# Fitting a minibinder to a hemerythrin-like helical surface

How does a small protein hold on to a surface that is part grease and part salt? On this hemerythrin-like domain-containing protein from a Deltaproteobacteria bacterium, the site is a helical face where methionines, threonines and other uncharged side chains lie among lysines, arginines and acids. A binder has to cover the nonpolar patches while leaving the polar groups with partners or access to water.

The structures here were modeled rather than measured, so read every effect on binding as a prediction.

Target sequence: MNEINKNYINELKSDHKIVGQLLEDIKFSIQTKDIQGIATRIDSLKKSLFGHLKKEDDKLYFDLRNKTKDKKNMEMIEMTISTFSTAMKGIEDRILRFLEKYPSKDEIAKVAADFNKDFQGVYEDIIKRVNNEEKVLYPIYEKYCC

Starting 77-residue minibinder: DDDEEREAFWRLVQAVLDLLFRAIEKMLMRGDESGEDDAEQKKLVRKLRAVLKIEELGRNPDNYPEALRMLREVIGQ

Folding the sequences together gives this model.
């Protein structure tokens, strides 16, 4: 039994709740045309999501590799890790491009329809990633590291 | 336009990855650490490796025809 690693997974899941709430807060700010609220919450979303991803890079993948290096399914585990890591870099790049396109409340106000469409794509990408982490990545970690 | 083409490519790659992640989930839920599914695991590893190459290739839109051909091959396996 490894309580440190169980607490770590719970922390990662808690990050997902924070990110999910920020996504919903941004949607609400869009509906109410609160442009400053949108800009502030997008900055918080970036910081929360990238901080979460760094936690995974710092411990999750390292622990999995160490605990599975002698297992028959090591190659599948390694490819799963690599795929999650690569897909995450893609999501980071898309979020950074989105932020560069909408750097301030003035830019958001100018092209609100384009912003709403682009944000919907970012929302879906993040939700899909969160679901795959909780359904695939975290159960693998719990199996081998907890 | 170029942004729409990049978005469509990204979406297609993510849809294929979702299918592969579902296959991984099902394999792990079966609890088959015995290695009885070596051929299935190797097939899944090959598909994941191919998708990683497809993503790298797709960094340059000039490569989309080749990347899409490779992606269709992954789906048809």
């Amino acid at each position: 039994m490894n309580e440190i690693n169980k607490n770590y997974i719970n922390e990662l899941k808690s990050d997902h709740k924070i990110v999910g709430q920020l996504l919903e807060d941004i949607k609400f700010s869009i509906q109410t045309k609160d442009i400053q609220g949108i800009a502030t919450r997008i900055d918080s979303l970036k910081k929360s999501l990238f901080g979460h991803l760094k936690k995974e890079d710092d411990k999750l993948y390292f622990d999995l590799r160490n605990k599975t290096k002698d297992k028959k399914n090591m190659e599948m585990i390694e490819m799963t890790i690599s795929t999650f890591s690569t897909a995450m870099k893609g999501i980071e790049d898309r979020i950074l491009r989105f932020l560069e396109k909408y750097p301030s409340k003035d830019e958001i106000a100018k092209v609100a329809a384009d912003f709403n469409k682009d944000f919907q794509g970012v929302y879906e990408d993040i939700i899909k990633r969160v679901n795959n982490e909780e359904k695939v990545l975290y159960p693998i970690y719990e199996k081998y590291c907890c | 336009d170029d942004d729409e083409e990049r978005e469509a490519f990204w979406r297609l790659v993510q849809a294929v990855l979702d299918l592969l992640f579902r296959a991984i989930e099902k394999m792990l839920m079966r609890g088959d650490e015995s290695g009885e599914d070596d051929a299935e695991q190797k097939k899944l590893v090959r598909k994941l490796r191919a998708v990683l190459k497809i993503e790298e290739l797709g960094r340059n839109p000039d490569n989309y025809p080749e990347a899409l051909r490779m992606l269709r091959e992954v789906i048809g396996q």

The binder began with two helices against the target. On helix 1, W10 lay against target G90, I91, R94 and D125, while F21 covered target T83, F84 and N132. On helix 2, V45, L48 and L52 followed the target from E75 to T86. Each mutant was built from, and compared with, the best design up to that point, called the parent sequence.

## E4K, I24A, E33R and L48R

Let's talk about E4K, I24A, E33R and L48R. Together they were predicted to hurt binding badly, and the mutant had no reliable docked structure.

In the parent sequence, binder L48 rested on target M79 and T83, an uncharged spot where arginine could be costly to bury. That makes L48R a plausible culprit, though it was not isolated. Binder I24 and E33 had only grazed the target, and E4 had made no consistent contact.

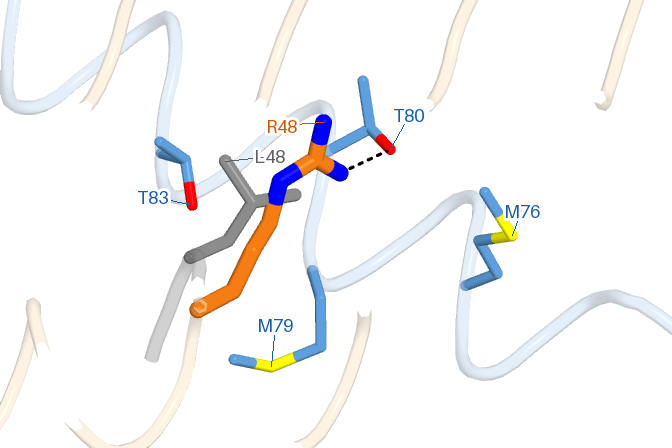
Binder L48R near target M76, M79, T80 and T83, with the old side chain in gray, the new one in orange and target residues in blue. Dashes in these pictures mark polar contacts in a single prediction; the description keeps to bonds found in a majority of the models.

## R11L, I24L, E25D and L44V

The computed result for R11L, I24L, E25D and L44V was much weaker binding, again without a trustworthy pose.

Binder R11 had formed a salt bridge with target D125 and a hydrogen bond to the backbone of target G121, and leucine's side chain can do neither. The other mutations were conservative changes at lightly touching positions. Losing the arginine may have mattered most, but this mutant could not show that.

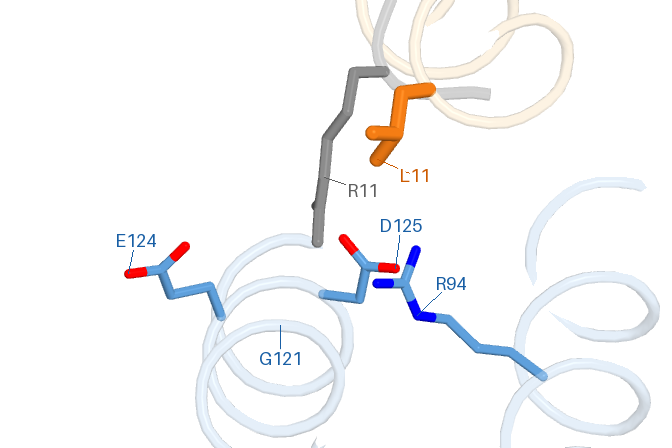
Binder R11L beside target R94, G121, E124 and D125.

## L48M

With L48M on binder helix 2, predicted affinity roughly matched the parent sequence.

Methionine kept leucine's contact with target M79 and exchanged target T83 for T80. A flexible nonpolar side chain of similar size apparently filled the space about as well.

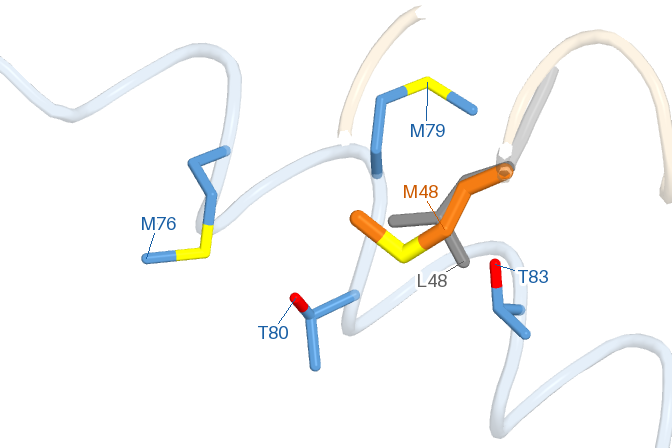
Binder L48M among target M76, M79, T80 and T83.

## I24V, R30A, E33D and Q41M

With I24V, R30A, E33D and Q41M in place, the modeled binder appeared to bind about as well as the parent sequence.

On the binder, V24 settled against target T80, while M41 kept glutamine's contact with target M76 but lost N73. Position 30 had no lasting contact either way, and loop residue 33 still only brushed target K72. Small gains and losses may have canceled.

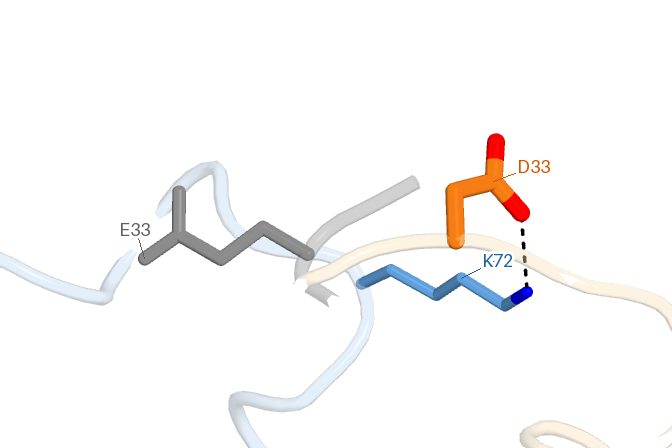
Binder E33D near target K72, with the old binder laid onto the new pose.

## F21Y

The binder bearing F21Y was predicted to engage the target more tightly than the parent sequence did.

Phenylalanine at this helix 1 position had packed against target T83, F84 and N132. Tyrosine kept the packing with F84 and N132 and hydrogen-bonded to T83 and the F84 backbone. Its hydroxyl probably suited a spot that offers polar partners beside a nonpolar surface. Next door, binder R22 gained a hydrogen bond to target N132. F21Y was carried forward.

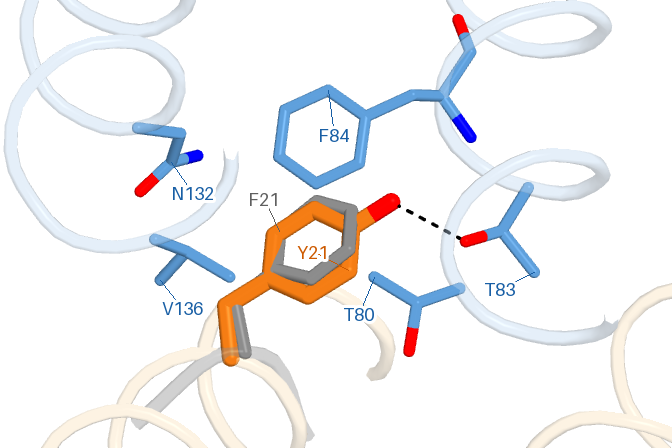
Binder F21Y among target T80, T83, F84, N132 and V136.

## M27F, M29E, K42R and V45T

Next came M27F, M29E, K42R and V45T, which together helped predicted binding.

Binder F27 lay on target M76, as methionine had, and binder T45 kept valine's contacts with target E75 and M76. Positions 29 and 42 had no persistent target contact before or after. Nearby, binder L44 now packed against target M76, and binder L48 shifted from target T83 to T80.

Aromatic rings pack well against methionine, so a snugger fit around target M76 is one possible explanation, but no single mutation can take the credit. All four joined the parent sequence.

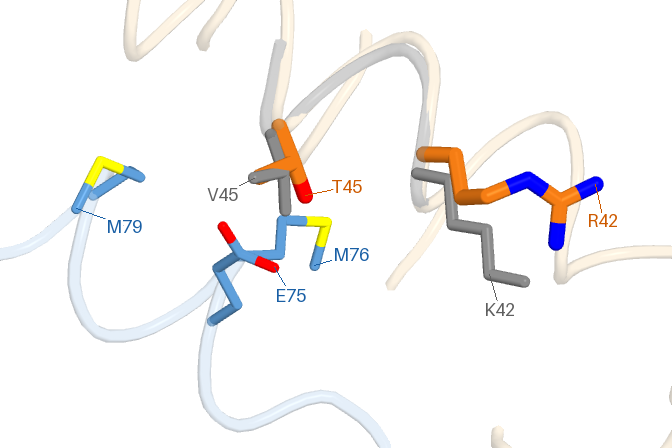
Binder V45T and K42R, shown with target E75, M76 and M79.

## E25H

For E25H, the calculation gave weaker binding to the target.

Binder E25, on helix 1, had lain against target K135. Histidine hydrogen-bonded to that residue's backbone instead, and binder R22 lost its hydrogen bond to target N132. Giving up a negative charge beside a lysine may have cost more than the new bond returned.

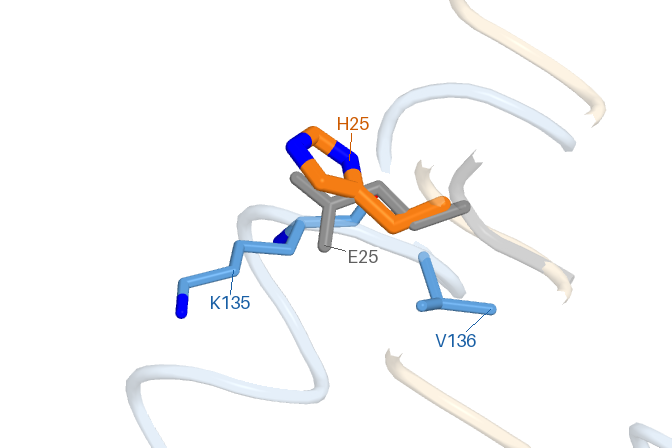
Binder E25H next to target K135 and V136.

## I24V

With I24V alone on the binder, modeled affinity stayed about level with the parent sequence.

Isoleucine had only skimmed target T80 and V136, whereas valine packed against target M76 and V136. The smaller side chain gained contacts without an evident benefit, suggesting that either branched residue fits this helix 1 position.

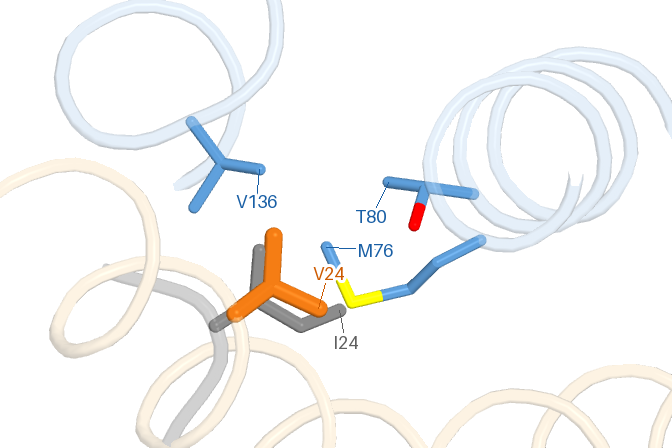
Binder I24V with target M76, T80 and V136.

## L28M

Carrying L28M, the binder appeared in the model to match the parent sequence.

Leucine, late in helix 1, had rested on target I140. The longer methionine kept that contact and also reached target Y144. The extra reach may have been offset by the cost of holding a more flexible chain still.

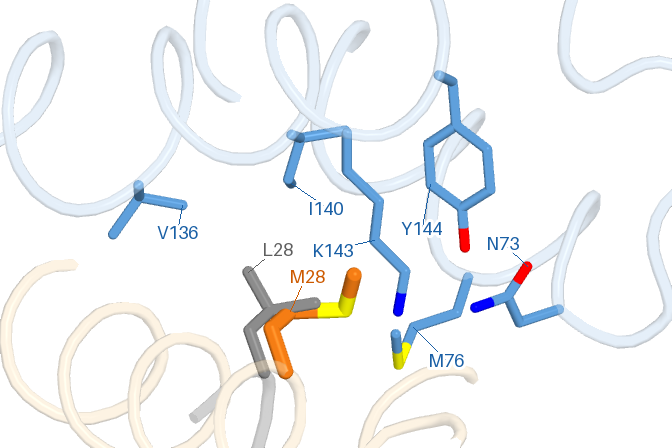
Binder L28M near target V136, I140, K143 and Y144.

## I75R

The binder bearing I75R was expected to hold the target about as tightly as the parent sequence did.

This position is on binder helix 3, and neither side chain made sustained contact with the target. Elsewhere, binder D32 gained a salt bridge with target K143, and binder Y21 lost its hydrogen bond to the target F84 backbone. Neither shift followed obviously from so remote a mutation.

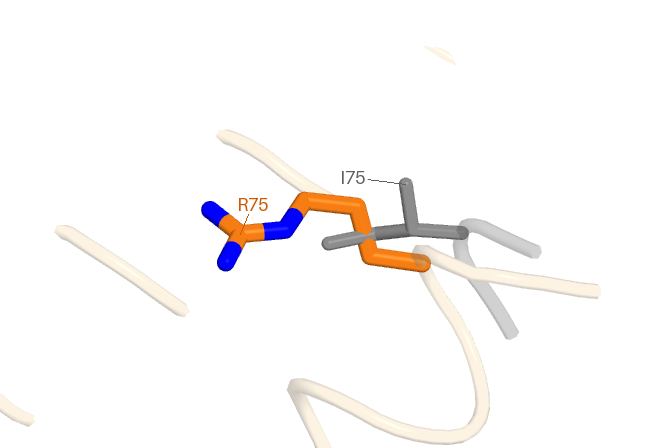
Binder I75R, with no target residue close enough to be drawn.

## R6V, E7Y, I24V and L44M

Consider R6V, E7Y, I24V and L44M. As a set, they hurt predicted binding.

Binder E7 had formed a salt bridge with target R94, and tyrosine replaced this with packing alone. Binder positions 6 and 24 made only glancing contact, while M44 lay on target M76 as leucine had. Since I24V alone had made little difference, the lost charge pair is a reasonable but unproven suspect.

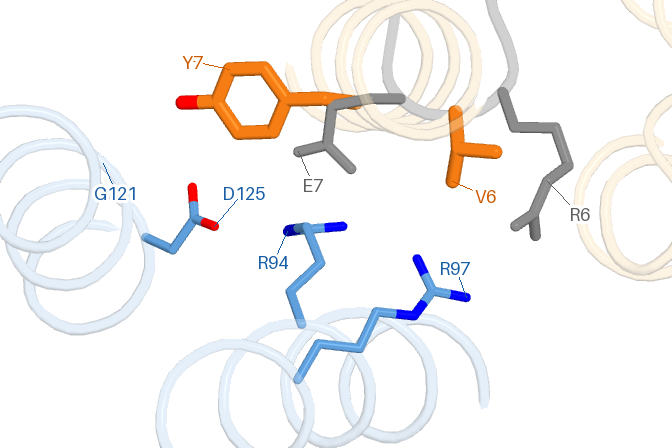
Binder E7Y and R6V near target R94, R97, G121 and D125.

## E25V, Q41E, T45I and L52E

Computed binding for E25V, Q41E, T45I and L52E was far weaker.

Binder L52, on helix 2, had packed against target M79, S82 and T83, but glutamate hardly reached M79 and S82. Binder V25 traded target K135 for V136. Binder E41 hydrogen-bonded to target N73 but left M76, and I45 kept threonine's partners. Putting a charge on the uncharged patch under position 52 may have been costly, although the other mutations could have contributed.

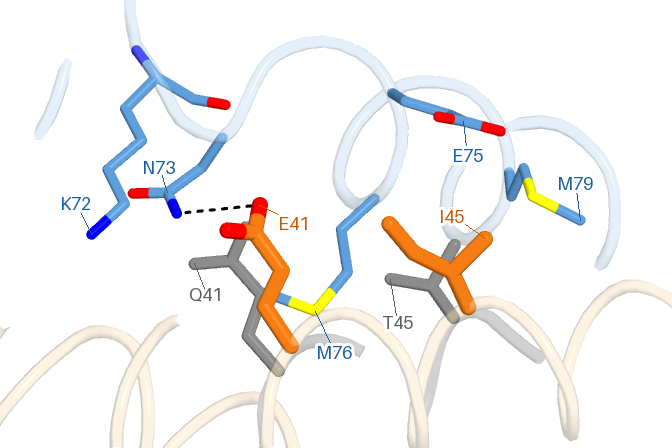
Binder T45I and Q41E beside target K72, N73, E75, M76 and M79.

## L17Q, L48M, R49H and L52Y

With L17Q, L48M, R49H and L52Y on the binder, predicted affinity fell far below that of the parent sequence.

Binder Q17 still touched target T83, and M48 kept leucine's partners. Binder H49 stayed on target M79 but lost arginine's salt bridge with target E75. The bulkier Y52 lay on target S82 and T86, giving up M79 and T83. Binder Y21 also lost its hydrogen bonds, leaving several possible causes for the drop.

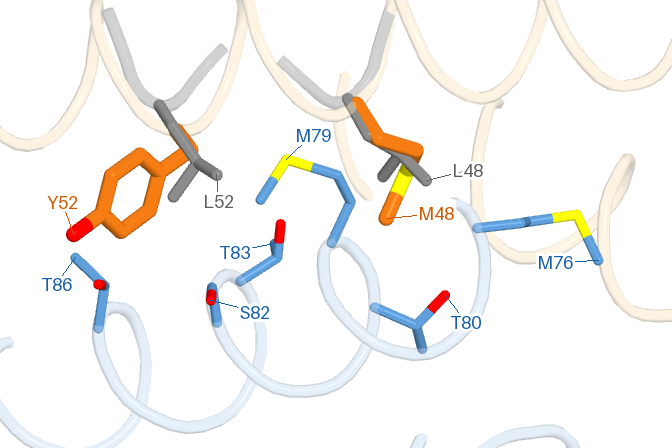
Binder L48M and L52Y with target M79, T80, S82, T83 and T86.

## L52K

With only L52K in place, the binder was predicted to underperform the parent sequence by a wide margin.

Lysine kept contact with target S82 but lost M79 and T83. Binder L48 also came off target T80, and binder Y21 lost its bond to the target F84 backbone.

Here position 52 was isolated. Glutamate, tyrosine and lysine had all failed to reproduce leucine's packing on target M79 and T83, which suggests that this spot needs a compact nonpolar side chain.

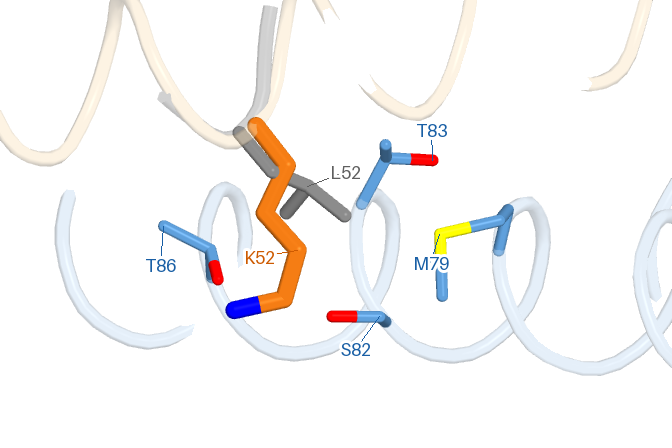
Binder L52K against target M79, S82, T83 and T86.

## Y21F

The binder bearing Y21F engaged the modeled target less tightly than the parent sequence did.

Phenylalanine still packed against target F84 and N132, and added V136, but it could not hydrogen-bond to target T83 or the F84 backbone. This reversal supported the inference that the hydroxyl accounted for tyrosine's advantage.

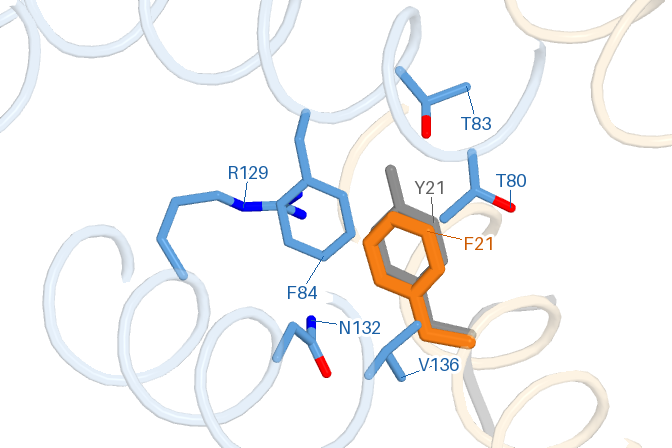
Binder Y21F among target T83, F84, N132 and V136.

## R22S

Then there was R22S, which left predicted binding essentially unchanged.

Arginine on binder helix 1 had hydrogen-bonded to target N132. Serine bonded to target K135 instead, and binder D18 gained a salt bridge with target K128. These polar contacts seemed interchangeable, which also makes the lost R22 bond a less likely explanation for the E25H result.

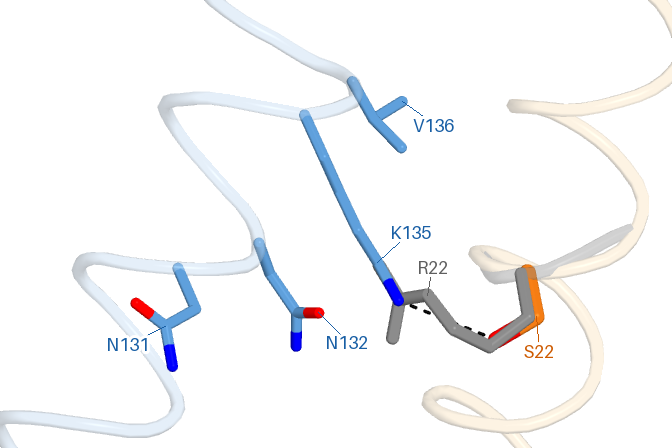
Binder R22S near target N131, N132, K135 and V136.

## What this target wants from a binder

The best design carried F21Y, M27F, M29E, K42R and V45T. It was predicted to bind far better than the starting design, with a confidently modeled interface.

Final sequence: DDDEEREAFWRLVQAVLDLLYRAIEKFLERGDESGEDDAEQRKLTRKLRAVLKIEELGRNPDNYPEALRMLREVIGQ

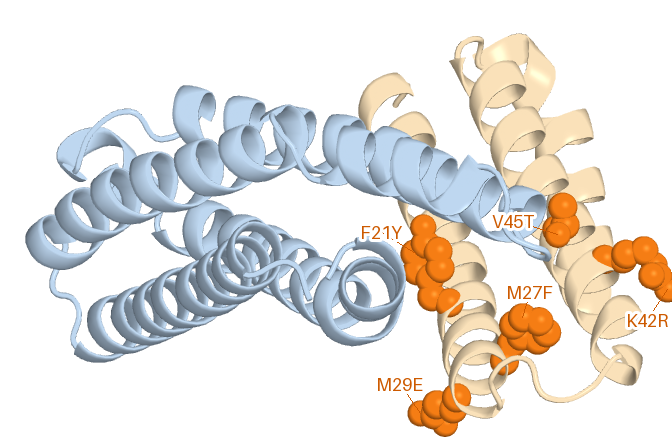
The final complex, with the target in pale blue, the binder in pale orange and side chains that differ from the start as orange spheres.

The predictions most clearly favor tyrosine at binder position 21, where a ring can pack on target F84 while a hydroxyl reaches T83, and leucine at position 52, over target M79, S82 and T83. Around target M76 and M79, they favor mostly nonpolar cover from binder F27, L44, T45 and leucine or methionine at 48, although F27 and T45 were introduced only as part of a group. Binder W10 covered target G90, I91 and R94 in the final model but was never varied.

The predictions also favor matching the surrounding charges, with binder E25 beside target K135. Less directly, they support binder E7 with target R94, binder R11 with target D125, and binder R49 with target E75. Binder positions 22, 24, 28 and 75 tolerated the single mutations tried.

The changes to avoid, by these predictions, are lysine at binder position 52, removal of the Y21 hydroxyl and histidine at 25. Glutamate or tyrosine at 52 and arginine at 48 also look risky, though each was seen only alongside other mutations.